Mutations in a minibinder designed against CcmK2

CcmK2 is a shell protein of the bacterial carboxysome, a compartment for carbon fixation. The site considered here comprised one of its helices, the strands alongside and several neighboring loops. The binder was a three-helix protein of 68 residues. All structures and binding effects described here were predicted by computer, and none was measured in a laboratory.

Target sequence: MPIAVGMIETLGFPAVVEAADAMVKAARVTLVGYEKIGSGRVTVIVRGDVSEVQASVSAGLDSAKRVAGGEVLSHHIIARPHENLEYVLPIRYTEAVEQFRM

Starting binder sequence: DSEEELEKAGLKLIRRTFRKLARMLKRSKRPKARKIIIELAKDFRRDVIYIFRKYGPVNFYLYFLINQ

Co-folded model of the target and the binder:
Amino acid sequence: MPIAVGMIETLGFPAVVEAADAMVKAARVTLVGYEKIGSGRVTVIVRGDVSEVQASVSAGLDSAKRVAGGEVLSHHIIARPHENLEYVLPIRYTEAVEQFRM
Amino acid sequence: DSEEELEKAGLKLIRRTFRKLARMLKRSKRPKARKIIIELAKDFRRDVIYIFRKYGPVNFYLYFLINQ
């Protein structure tokens, strides 16, 4: 199971959308959530193997910085997230087989 | 820079962002990822409408540079 979590937080939707697109294109990661905190702060969240998440976040940061008016506020990679993190963040991973049934 | 140029820049950024969301949705096959992209698009649309009604289109570009 891919267990690593990658997150990029930006100021505004345009930059975070650019980051999310680059992240899923650059590596074998799955978009699993986003969180809008307020004051224009938006975070996108991906999951995958640690090396894939690392490559994904790197690509996402580069792309988000190219957006006019875009600003990257933070990024995080969590290689082995604690079980309780899934109750705090919208990062629950569903099995691919269940996703295909829909 | 002129107000007209700032308005054009803001509208271009909005259109580009929605176009990217649409392309992401077309590529995405997994139901959860599709739902997330759709929710991003809904939230972005809501913010755009709010900003345009409150500040007008000229201030949209500045709003994302300064406040959010």

At the start, the binder's first helix lay along the target helix from P14 to K25, where target E18 and D21 paired with basic binder side chains. The second helix covered target F13 and the strand from L31 to K36. Each design was made from, and compared with, the current lead, initially the starting binder.

All told, the I36V variant was predicted to bind the target more strongly. Valine in the second helix touched target L31, V32 and G33, as isoleucine had, while binder K32 lost a hydrogen bond to the target R92 backbone. The contacts did not explain the gain, although a smaller side chain may have fitted the strand better. This design became the current lead.

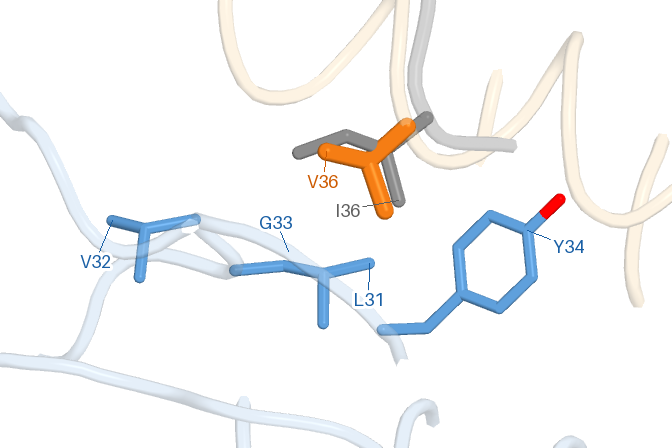
Binder mutation I36V beside target L31, V32, G33 and Y34, with the old side chain gray, the new one orange and target residues blue. Only one of the repeated predictions is pictured each time, with dashes for its possible hydrogen bonds; the text follows the consensus of the predictions, so the two can differ.

For the S28A/K32R/L40I/D47E variant, predicted affinity rose. Where lysine had only rested against target V32, arginine hydrogen-bonded to the backbone of target V32 and P90 and reached V97, as suits a long side chain with several donors. Binder I40 kept leucine's contacts with target F13 and Y34, and binder E47 exchanged a salt bridge to target K36 for contact with F13. Binder position 28 stayed clear of the target, and binder E39 lost its hold on target Y34. No single mutation could be credited, and all four were carried forward.

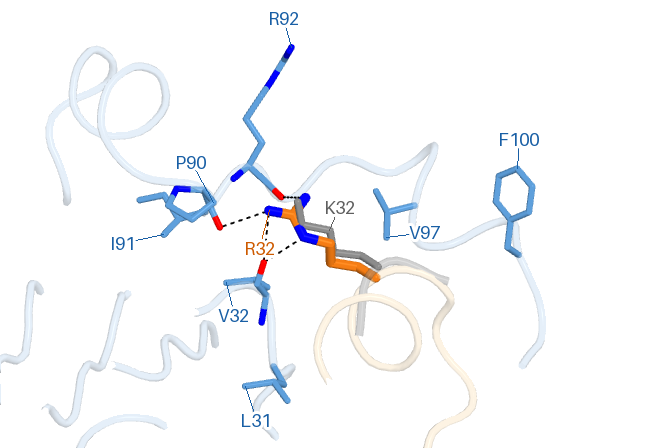
Binder mutation K32R with nearby target residues, including V32, P90, R92 and V97.

L65T probably impaired binding, according to the prediction. The third-helix leucine had made no lasting contact with the target, whereas threonine touched target G69. That did not account for the loss, which may instead have reflected threonine's poorer suitability for a helix. Leucine was retained.

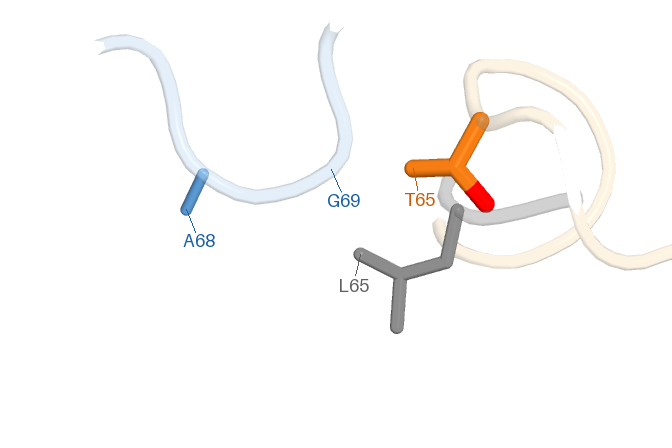
Binder mutation L65T near target A68 and G69.

Overall, the K20F variant was modelled as binding more weakly. The first-helix lysine had lain against target V17 and formed salt bridges with target E18 and D21. Phenylalanine still touched both acids but could not pair with them, which apparently outweighed any relief from removing a positive charge near target K25. The mutation was dropped.

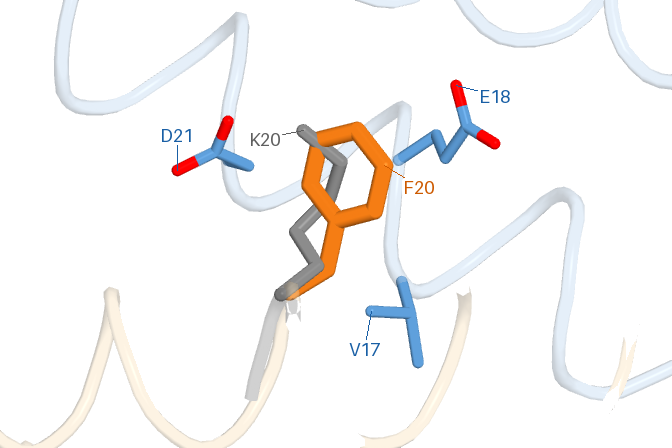
Binder mutation K20F beside target V17, E18 and D21.

For the I40T variant, computed affinity fell sharply. Isoleucine in the second helix had sat against the rings of target F13 and Y34, and with threonine the binder could not be placed reliably at all. A smaller, polar side chain presumably served this hydrophobic patch poorly. Isoleucine stayed.

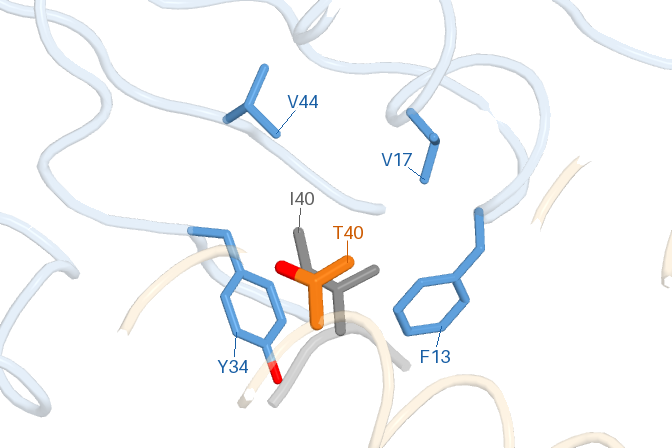
Binder mutation I40T among target F13, V17, Y34 and V44.

F44R was expected to impair binding. Arginine, one turn further along, still touched target F13 and P14, but the binder moved. Its L13 and T17 left target P14, and its R16 lost the salt bridge to target E18. New contacts, including a salt bridge from binder K35 to target E95, evidently did not compensate, suggesting that this nonpolar surface suited a ring better than a charge. The current lead was unchanged.

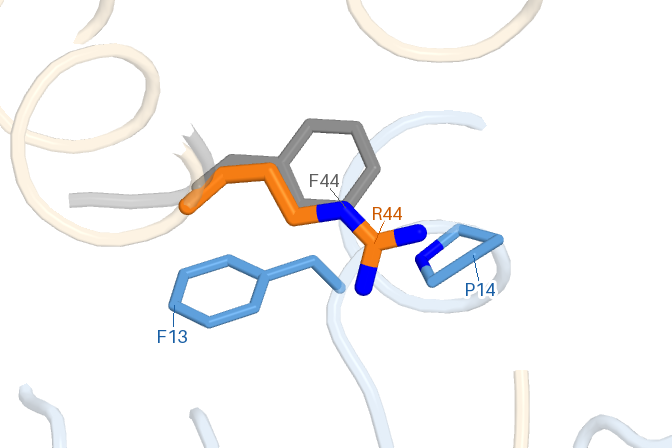
Binder mutation F44R beside target F13 and P14.

On balance, the F60Y variant was predicted to bind more strongly. The third-helix phenylalanine had not engaged the target consistently. Tyrosine settled against target G12 and P14 and hydrogen-bonded to the F13 backbone, while binder Y61 reached target G69. The added hydroxyl probably anchored this helix to the target's main chain. This design became the current lead.

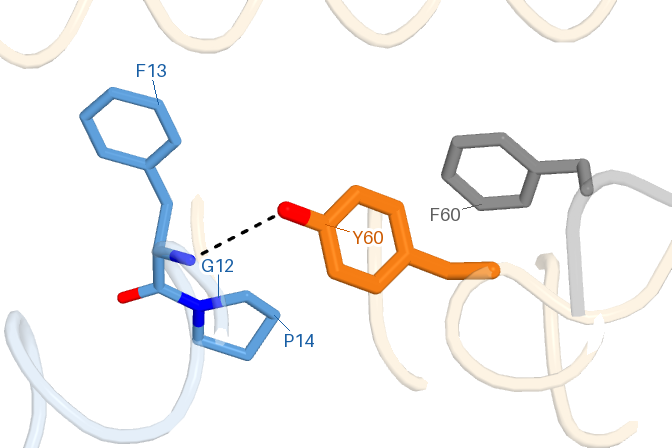
Binder mutation F60Y beside target G12, F13 and P14.

For the M24A/R27W/F44H/Q68M variant, predicted affinity dropped steeply, and no dependable bound arrangement emerged. The mutations removed a methionine that had covered target A20 and D21, an arginine paired with D21 and the phenylalanine on target F13 and P14. Binder Q68 had only grazed target L11. Any of these losses might have contributed, and none of the mutations was kept.

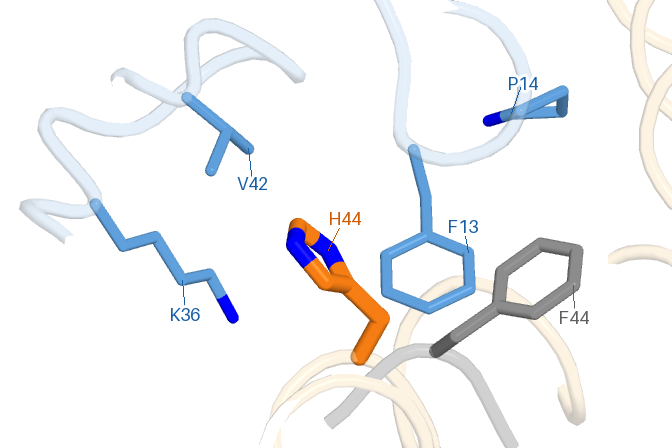
Binder mutation F44H with target F13, P14, K36 and V42.

T17W/R27Y/R32Q/Y61L was computed to impair binding severely. Binder W17 hydrogen-bonded to target E18 but gave up threonine's contact with target V17, and binder Y27 lost the salt bridge to target D21. Binder Q32 still bonded to the target backbone, with T94 replacing P90 as a partner. Binder L61 kept neither tyrosine's hydrogen bond to the target L11 backbone nor its contacts with the surrounding loops, and binder L13 and Y60 left target P14. The individual effects could not be separated, and the design was set aside.

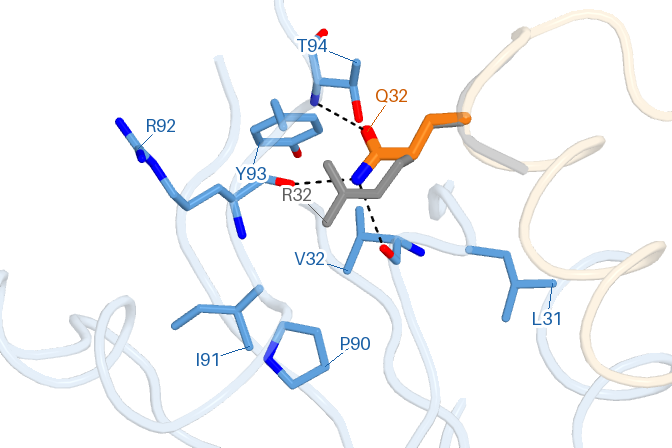
Binder mutation R32Q with target L31, V32 and P90 through T94.

All told, the R30D/E39K variant was predicted to bind more strongly. In the binder's first loop, aspartate only brushed target T30, to which arginine had hydrogen-bonded. In the second helix, lysine lay against target Y34, which glutamate had scarcely reached, and binder E47 gained a salt bridge to target K36. Lysine's long aliphatic stem may have suited the ring, but neither mutation was tested alone. Both entered the current lead.

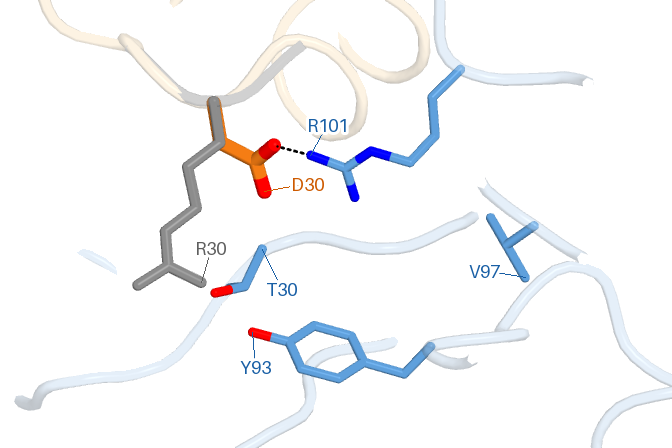
Binder mutation R30D with target T30, Y93, V97 and R101.

For the I66A variant, predicted affinity stayed about level. Neither side chain at this third-helix position engaged the target. Binder R27 gained contact with target K25, and binder E47 lost its salt bridge to target K36, hinting that this pair mattered little. The current lead was retained.

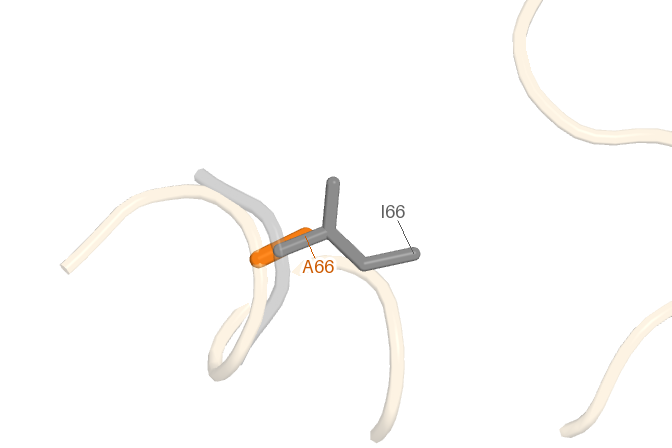
Binder mutation I66A, with no target residue close enough to be drawn.

V36M probably impaired binding greatly, judging by the prediction. Valine had by then touched the whole target stretch from L31 to Y34, whereas methionine reached only L31 and G33. Binder E47 also lost its salt bridge. Together with the earlier gain from shortening isoleucine, this suggested little room against the strand, where target G33 leaves the surface flat. Valine stayed.

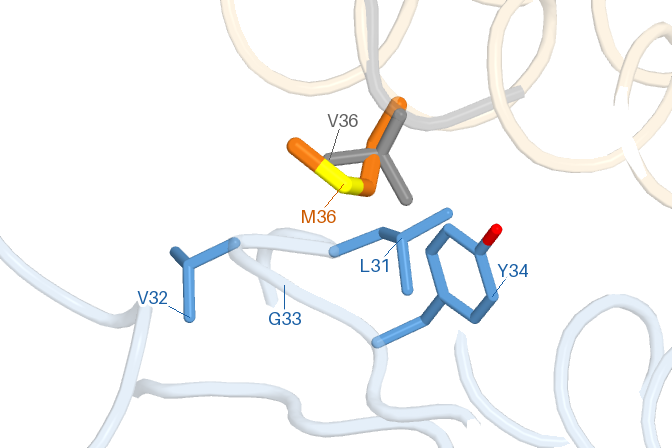
Binder mutation V36M beside target L31, V32, G33 and Y34.

Taken together, L13A/F44L gave a variant modelled as binding more weakly. Both original side chains had covered target P14. Alanine hardly reached it, and leucine touched only target F13. Binder Y60 and Y61 also lost their hydrogen bonds to the target backbone, and binder V36 left target Y34. Uncovering the proline was a plausible cause, though not traceable to either mutation alone, and both were discarded.

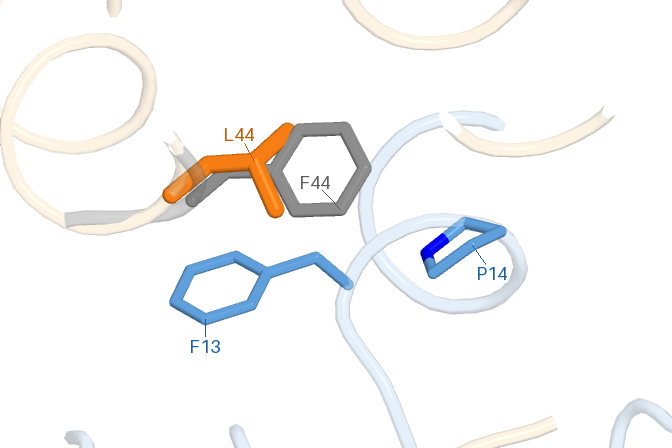
Binder mutation F44L beside target F13 and P14.

For the D43E variant, computed affinity fell. The second-helix aspartate had touched target F13 and Y34 and hydrogen-bonded to the latter. Glutamate touched F13 and target K36 instead, and binder V36 also lost Y34. With the charge unchanged, the extra methylene probably carried the carboxylate past its partner. Aspartate was kept.

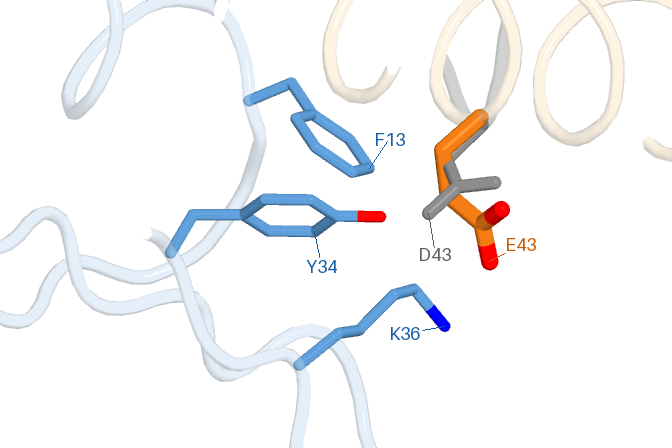
Binder mutation D43E with target F13, Y34 and K36.

R32K/V36I/D43S/E47D was predicted to impair binding heavily. Binder K32 made none of arginine's bonds to the target backbone, binder I36 missed target Y34, and binder S43 touched that tyrosine without a hydrogen bond. Binder D47 still paired with target K36 but left target F13. The binder changed position, and its Y60 lost the bond to the F13 backbone. Three of the mutations undid earlier accepted changes, but their shares in the loss were unknown. None was adopted.

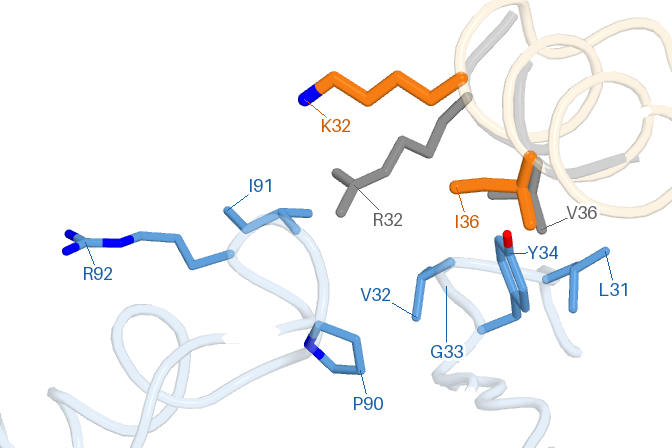
Binder mutations V36I and R32K with target L31 through Y34 and P90 through R92.

Overall, the K35Y/I40L/D43I/Y61S variant was expected to bind much more weakly. Binder Y35 newly reached target F100, and binder L40 and I43 still touched target F13 and Y34, but isoleucine could not supply aspartate's hydrogen bond. Binder S61 lost all of tyrosine's contacts, and binder Y60 left target G12, F13 and P14 as the binder was displaced. Releasing both tyrosines may have contributed. The current lead stood.

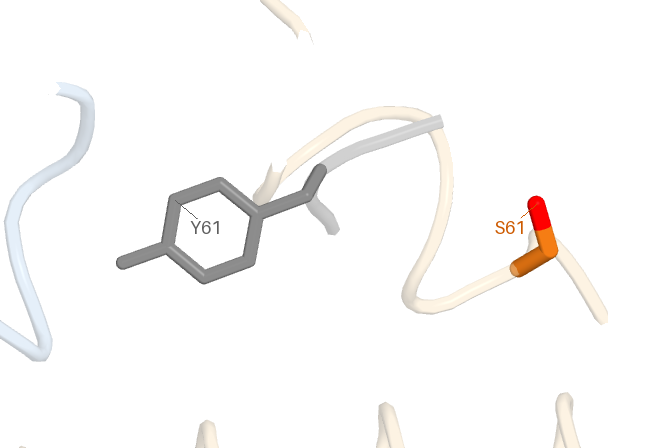
Binder mutation Y61S, with the old binder superimposed on the new pose and no target residue close enough to be drawn.

For the P57K/L62I variant, predicted affinity fell. Neither original residue had held the target, and of the replacements only isoleucine skimmed target G69. The binder nevertheless moved, breaking contacts from its V36, E47 and Y60 to target Y34, K36 and G12, respectively. The effect was probably indirect, perhaps because the loop proline or the leucine had helped position the third helix. Neither mutation was kept.

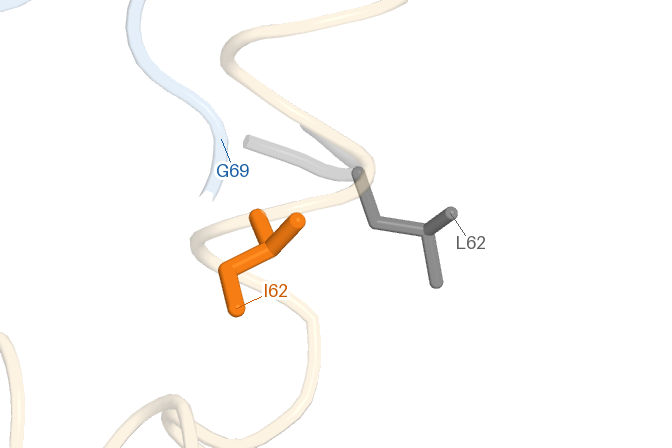
Binder mutation L62I near target G69, with the old binder superimposed on the new pose.

Y61I probably impaired binding, as modelled. Tyrosine had hydrogen-bonded to the target L11 backbone and touched target L11, P14, G69 and G70, none of which isoleucine reached. Binder Y60 lost its contacts too, although binder F64 met target P14. As with leucine and serine at position 61, the neighboring tyrosine was disturbed, suggesting that the two rings worked together. The mutation was not adopted.

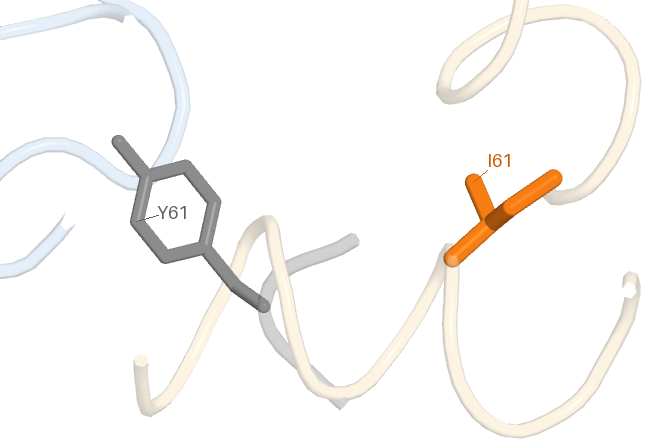
Binder mutation Y61I, with the old binder superimposed on the new pose and no target residue close enough to be drawn.

The best design overall was therefore the lead obtained with R30D/E39K, which differed from the start by S28A/R30D/K32R/I36V/E39K/L40I/D47E/F60Y. It was predicted to bind far more strongly than the starting binder, with a confidently modelled interface.

Final binder sequence: DSEEELEKAGLKLIRRTFRKLARMLKRAKDPRARKVIIKIAKDFRREVIYIFRKYGPVNYYLYFLINQ

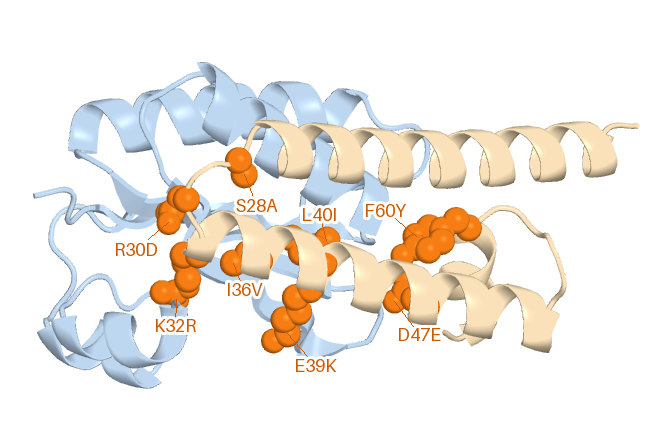
The final complex, with the target pale blue, the binder pale orange and side chains that differ from the start as orange spheres.

The predictions favored a binder that covered target F13, P14 and Y34 with hydrophobic side chains, namely isoleucine at binder position 40 and phenylalanine at 44, probably helped by L13. Around this core they favored a compact valine at 36 against the target strand, a short aspartate at 43 to bond with target Y34, and tyrosines at 60 and 61 to reach the backbone of target F13 and L11. The target's acidic E18 and D21 suited lysine at binder position 20, flanked by R16 and R27. Binder R32, bonded to the target backbone, and K39, against target Y34, belonged to favored designs but were never tested singly. The changes to avoid were a polar residue at binder position 40, a positive charge at 44, longer side chains at 36 or 43, loss of the charge at 20 and loss of either tyrosine. Even away from the interface, mutations were not reliably harmless, since binder position 66 accepted alanine whereas L65T and P57K/L62I lowered predicted affinity.